Designing a minibinder against a cytochrome c domain protein

A site built mostly from loops poses an awkward chemical problem: its prolines and phenylalanines offer scattered nonpolar surfaces, while the exposed backbone between them needs hydrogen bonds from water or a partner. A 94-residue minibinder faced such a site on a Planctomycete-type cytochrome c domain-containing protein from Pseudomonadota. All structures and binding outcomes described here were computed, with no affinity measurements behind them.

Target sequence: MTTTSFTTFAQVQSALQNFVTTNGIPVNQAPHGNMWERGSTADDQYKSFVTGDAIPGFKILIPGNGEGSNIILALRGNAPFDGSQFPRMPAGGPVYLDDDTINAISAWITAGAKQ

Starting binder: SEREELVEVIFKWSVAVAKRIANSIKDPKKREKSLAALDKVAGATDYEKGLEILLPIAEKILELADDSRFKFLPNMIEAILNGLIQPPGERKSN

Computed backbone of the complex, before any changes:
Amino acid sequence: MTTTSFTTFAQVQSALQNFVTTNGIPVNQAPHGNMWERGSTADDQYKSFVTGDAIPGFKILIPGNGEGSNIILALRGNAPFDGSQFPRMPAGGPVYLDDDTINAISAWITAGAKQ
Amino acid sequence: SEREELVEVIFKWSVAVAKRIANSIKDPKKREKSLAALDKVAGATDYEKGLEILLPIAEKILELADDSRFKFLPNMIEAILNGLIQPPGERKSN
């Protein structure tokens, strides 16, 4: 058994991108767009991800608080991303990101979401 | 305003999701009627009114497609119209 662990934004970005690519998920049609690829450089993409909004008024993540971050709530399907107000990510499923990867992203955020 | 930006984003996405659901309707006449209704509402420039018009259309489309994966769509539209979805600094006090 391998334990997934991320220490860089590039690792988190690759995990999210591989998931949507492998499963044919049309992130460019999501309300948040492709949150981890906003910008033409790695630095811009990182800054947009850790400081930006998923949708107007709703931050993607909170450095230091992985489980309280909107991206983690949405990936797990926790309220308000349980279908009551917003869908679990990705909208309509049926495939969702595995728990080990979600846990690794959450831990990366909790450690400060370092580049 | 930030709420106006949020409503616009949710409206445009809701139309796109509704079109995706409508394309799965089995009956070609009902599918074509649904897509035509969505094309008409997609032209809305008042996005809150657009959401009000879209809600019953989305409910009918979801019923015709019988696809539980997208039951969130009318819930989300209702939530934003009823003020349950707000940017943190603009919540209504009622």

At the start, L6, V9 and W13 on the binder's first helix lay across target P31, I55, P56, F58 and P87. F72, N75 and M76 on its fourth helix met the target loop running from G83 to A91, and binder I85 rested on target F58, Q85 and F86. Each mutant was compared with the parent sequence, meaning the best design up to that point. Residues belong to the binder unless marked as the target's.

1. E2L+V17Q gave a large predicted loss. E2 had touched target P56 and G57 and hydrogen-bonded to the latter's backbone, despite lying near the like charge of target D53. V17 had no steady contact. Leucine cannot make that side-chain bond, but the mutant could not be placed reliably, leaving the cause uncertain.

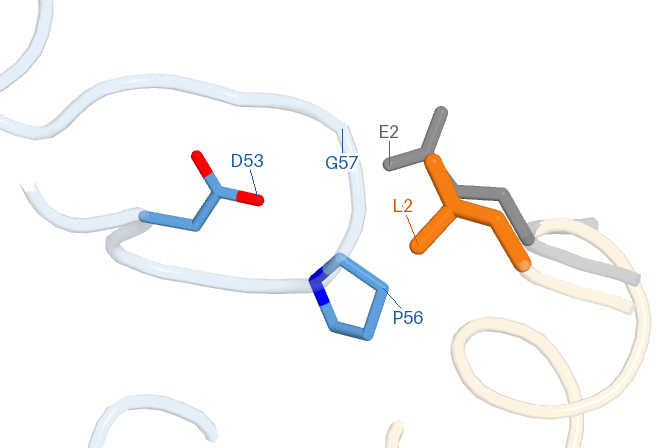
E2L, overlaid on the parent pose, with the old side chain gray, the new one orange and target D53, P56 and G57 blue. Here and below, any dashes link polar atoms that lie close in one sampled model; a bond that most other predictions lack is treated as absent in the text.

2. V7I+W13Y+I85L+Q86L produced a predicted loss. The smaller Y13 kept target A30 and P31 but no longer reached target P87 and A91, and L85 lost target Q85. Neither I7 nor L86 made steady contact. The binder shifted, and the contacts it picked up elsewhere apparently did not compensate.

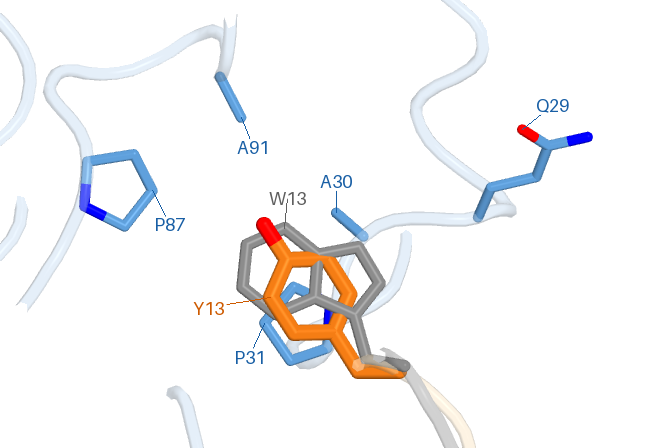
W13Y beside target A30, P31, P87 and A91.

3. A large predicted loss followed E2M+V9L+I10N+R69E. No dependable complex emerged. In the parent sequence, V9 sat against target P31 and P56, I10 grazed target I55 and F86, and R69 lay on target G92. Disturbed nonpolar packing, the charge reversal or removal of the E2 hydrogen bond could each have contributed.

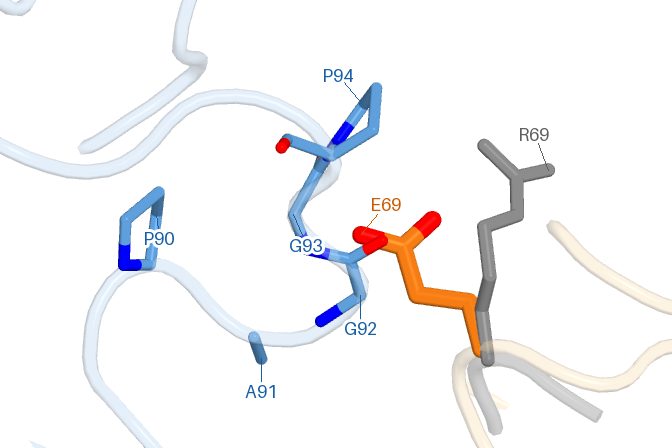
R69E near target A91, G92 and P94, overlaid on the parent pose.

4. S24L+P88E brought a predicted gain and became the parent sequence. P88 had simply rested on target G57. E88 lay against target G57 and F58 and formed three kinds of hydrogen bond: backbone to backbone with target G57, to the backbone of target K59, and to target N70. Replacing proline frees a backbone NH, and glutamate adds a carboxylate, both suited to an exposed loop edge. Position 24 had no steady contact before or after, so E88 was the likelier contributor, though it was never tested alone.

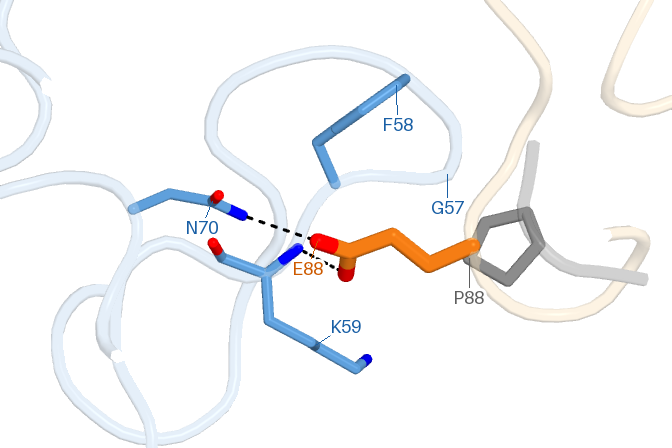
P88E with target G57, F58, K59 and N70.

5. I10W+I85M led to a large predicted loss. Where I10 had only brushed target F86, W10 reached target P31, I55 and P56 and bonded to the backbone of target A54. However, the binder shifted, E2 lost its hydrogen bond, and M85 kept none of the contacts of I85. The new contacts seemed to come at the expense of established ones.

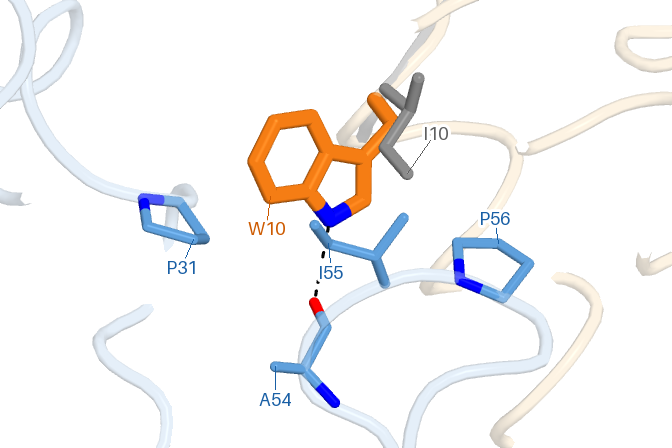
I10W with target P31, A54, I55 and P56, the old binder overlaid on the new pose.

6. With V9Y+M76F+I85V+P87L, the predicted loss was large. V9 had fitted against target P31, I55 and P56, M76 and I85 had shared target Q85 and F86, and binder P87 had made only glancing contact. The added rings may have crowded these close fits, but there was no trustworthy pose to confirm it.

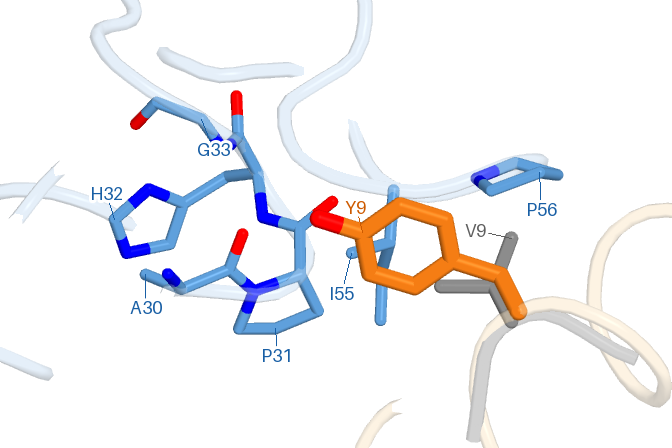
V9Y among target P31, I55 and P56, overlaid on the parent pose.

7. E2D+R20H+F70W+F72N came out as a large predicted loss. All four positions had engaged the target, including R20 through a hydrogen bond to the backbone of target A91, F70 on target G92, and F72 on target G83, P87 and A91. The mutant's placement was too uncertain to show which change mattered.

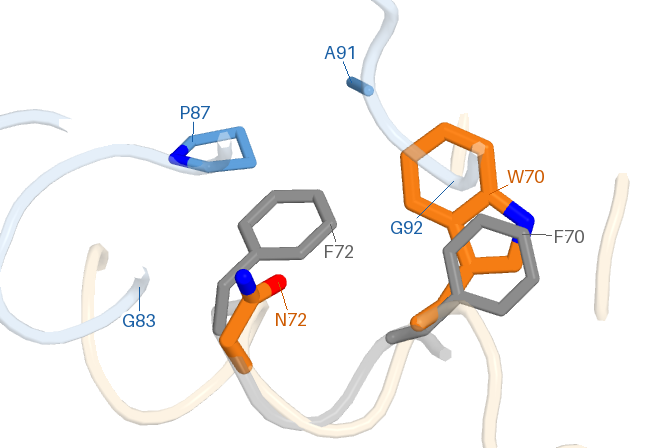
F72N and F70W with target G83, P87, A91 and G92.

8. E2Q+E5Y+I85A+E88L also gave a large predicted loss. Alanine would cover less of target F58 and F86 than I85 had, and leucine lacks the hydrogen-bonding side chain of E88. Both acidic residues on target P56 changed too. Without a reliable pose, these remained possible explanations only.

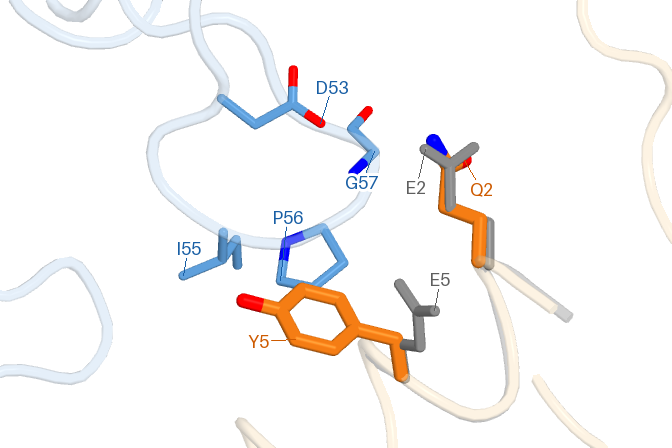
E2Q and E5Y near target D53, P56 and G57, overlaid on the parent pose.

9. For F72N+G89Q, the result was a large predicted loss. The binder found no convincing position. G89 had made no steady contact, so suspicion fell on exchanging the F72 ring for a small polar amide beside target P87 and A91, although replacing a glycine can also strain a loop.

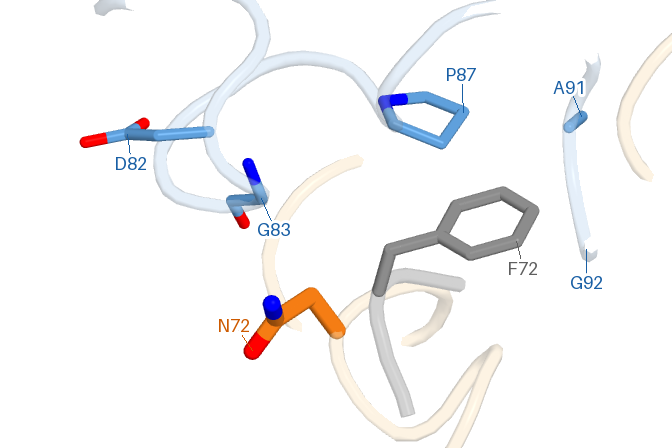
F72N beside target G83, P87 and A91.

10. F72M+Q86M showed a large predicted loss. M72 kept target G83 and P87 but lost target A91, while position 86 still only grazed target F58. Contacts on the first helix rearranged, with V9 leaving target I55 and W13 trading target P87 for target A30 and A91. Together with the F72N mutants, this suggested that a flat ring suited position 72 better than nonpolar character alone.

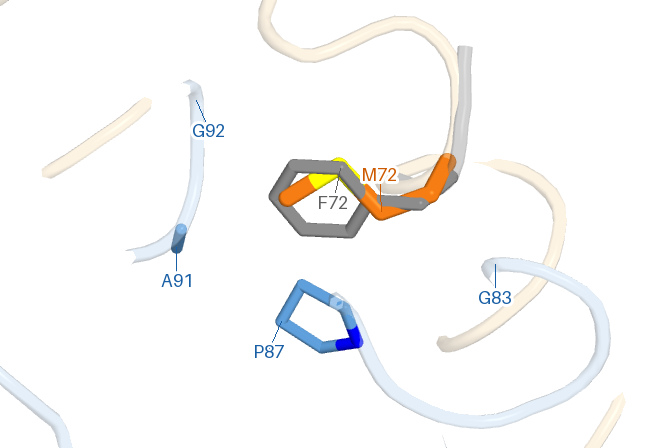
F72M with target G83, P87, A91 and G92.

11. A large predicted loss came with I10A+R20H. Histidine is shorter than arginine and may have failed to reach the backbone of target A91. I10 had scarcely met target F86, but could have supported the binder's own fold. The modelled complex was too uncertain to distinguish these ideas.

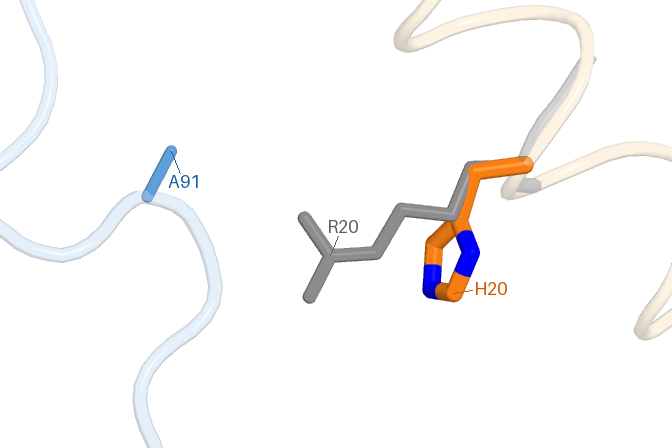
R20H near target A91, overlaid on the parent pose.

12. W13Y+K33E+Y47F+E88A resulted in a predicted loss. Y13 held target P31 but let go of target P87. A88 retained the backbone bond to target G57 and none of glutamate's other contacts. Positions 33 and 47 made no steady contact, so thinner coverage at 13 and 88 was the plausible cause.

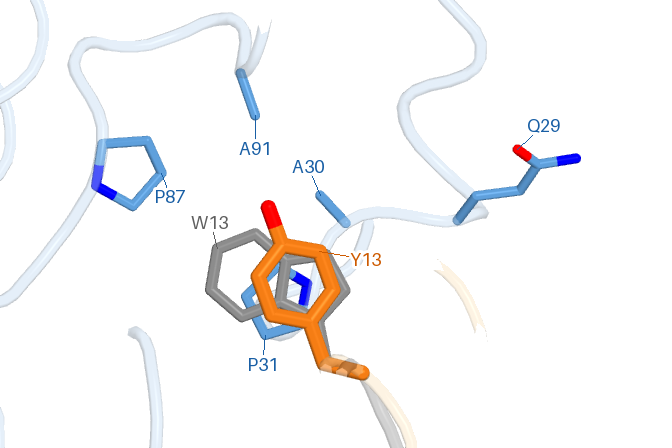
W13Y with target P31, P87 and A91.

13. L6F+W13L+R69T+L84Q incurred a large predicted loss. L6 had nestled against target I55 and F58, W13 had bridged target P31 and P87, R69 had met target G92, and L84 had skimmed target Q85. Extra bulk at 6 or the missing ring at 13 might have spoiled the fit, but no credible pose was obtained.

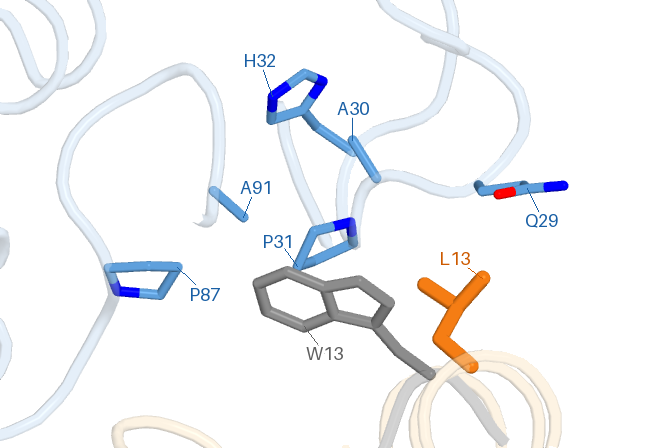
W13L among target P31, H32, P87 and A91.

14. W13Y+S68E+E88P+E90Q registered a predicted loss. Y13 again lost target P87, and restoring proline at 88 removed that position's hydrogen bonds, leaving faint contact with target G57. Binder P87 settled against that glycine, apparently without making up the difference. Positions 68 and 90 had no steady partners on the target.

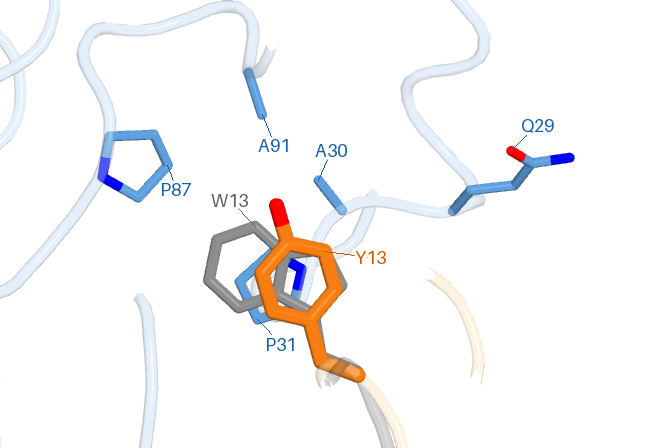
W13Y near target Q29, P31 and P87.

15. E2A+N75D yielded a large predicted loss. The hydrogen bonds from E2 to the backbone of target G57 and from N75 to that of target G83 both disappeared, and M76 lost target F86. Unlike asparagine, charged aspartate cannot donate a side-chain hydrogen bond to a backbone carbonyl, which may explain part of the loss.

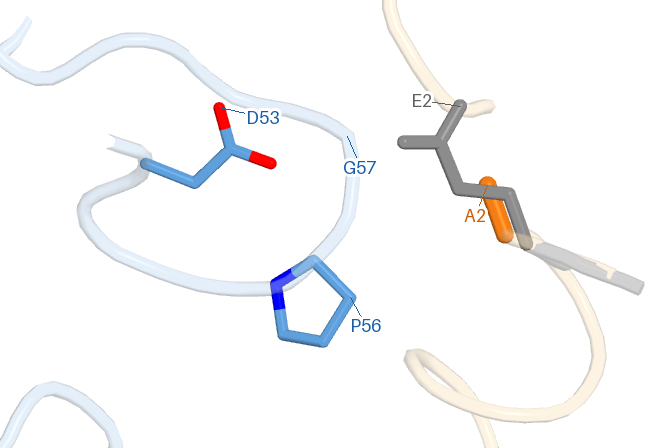
E2A with target D53, P56 and G57.

16. E2L+W13F+V17Q+L84E delivered a predicted gain and was carried forward. L2 gave up the hydrogen bond but still covered target P56 and G57, without a negative charge near target D53. F13 kept target P31 and P87 and added target A91. Q17 and E84 only brushed target A91 and Q85, respectively, and M76 lost target F86. Since E2L+V17Q had fared badly in mutant 1, its effect appeared to depend on context, whether W13F, L84E or the inherited S24L+P88E.

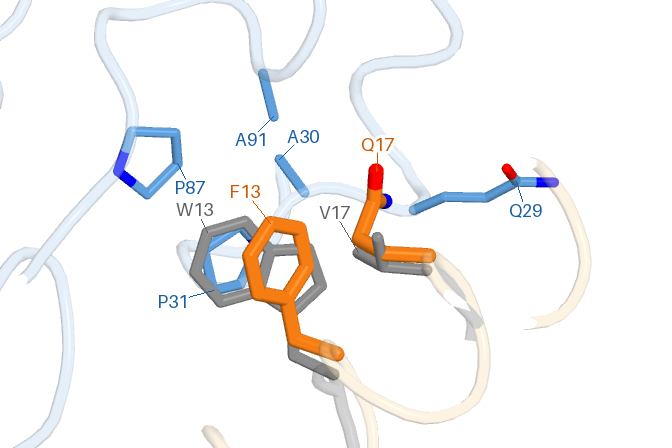
W13F and V17Q with target P31, P87 and A91.

Mutant 16 was the best design overall. It carried E2L+W13F+V17Q+S24L+L84E+P88E and showed a large predicted gain over the start, with a confidently modelled interface.

Final binder: SLREELVEVIFKFSVAQAKRIANLIKDPKKREKSLAALDKVAGATDYEKGLEILLPIAEKILELADDSRFKFLPNMIEAILNGEIQPEGERKSN

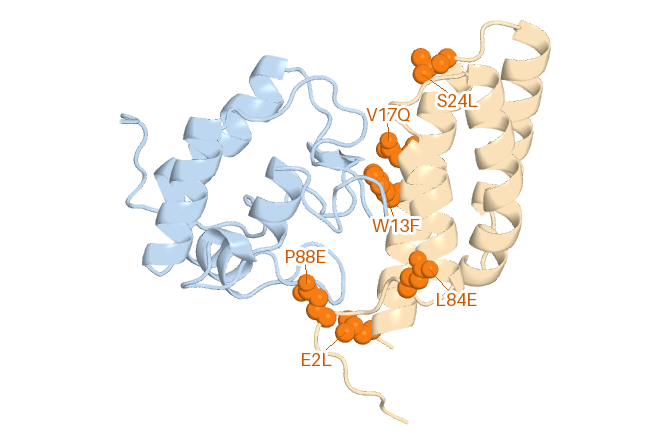
The final complex, with the target pale blue, the binder pale orange and side chains that differ from the start as orange spheres.

Against this target, the predictions favored aliphatic side chains of moderate size, L6, V9 and I85, across target I55, P56, F58 and F86. They favored aromatic rings at 13 and 72 against target P87 and A91, with phenylalanine at both in the best design. Around this packing, the preferred polar residues bonded to exposed backbone: R20 to target A91, N75 to target G83, and E88 to target G57 and K59, with a further bond to target N70. Position 2 accepted glutamate or, in the final context, leucine.

The changes to avoid were large rings at 6, 9, 10 or 76, tyrosine or leucine at 13, and replacement of R20, F72, N75, I85 or E88. Every mutant combined several substitutions, so these cautions were inferences, best supported where predicted losses recurred, as with W13Y and the replacements of F72, I85 and E88.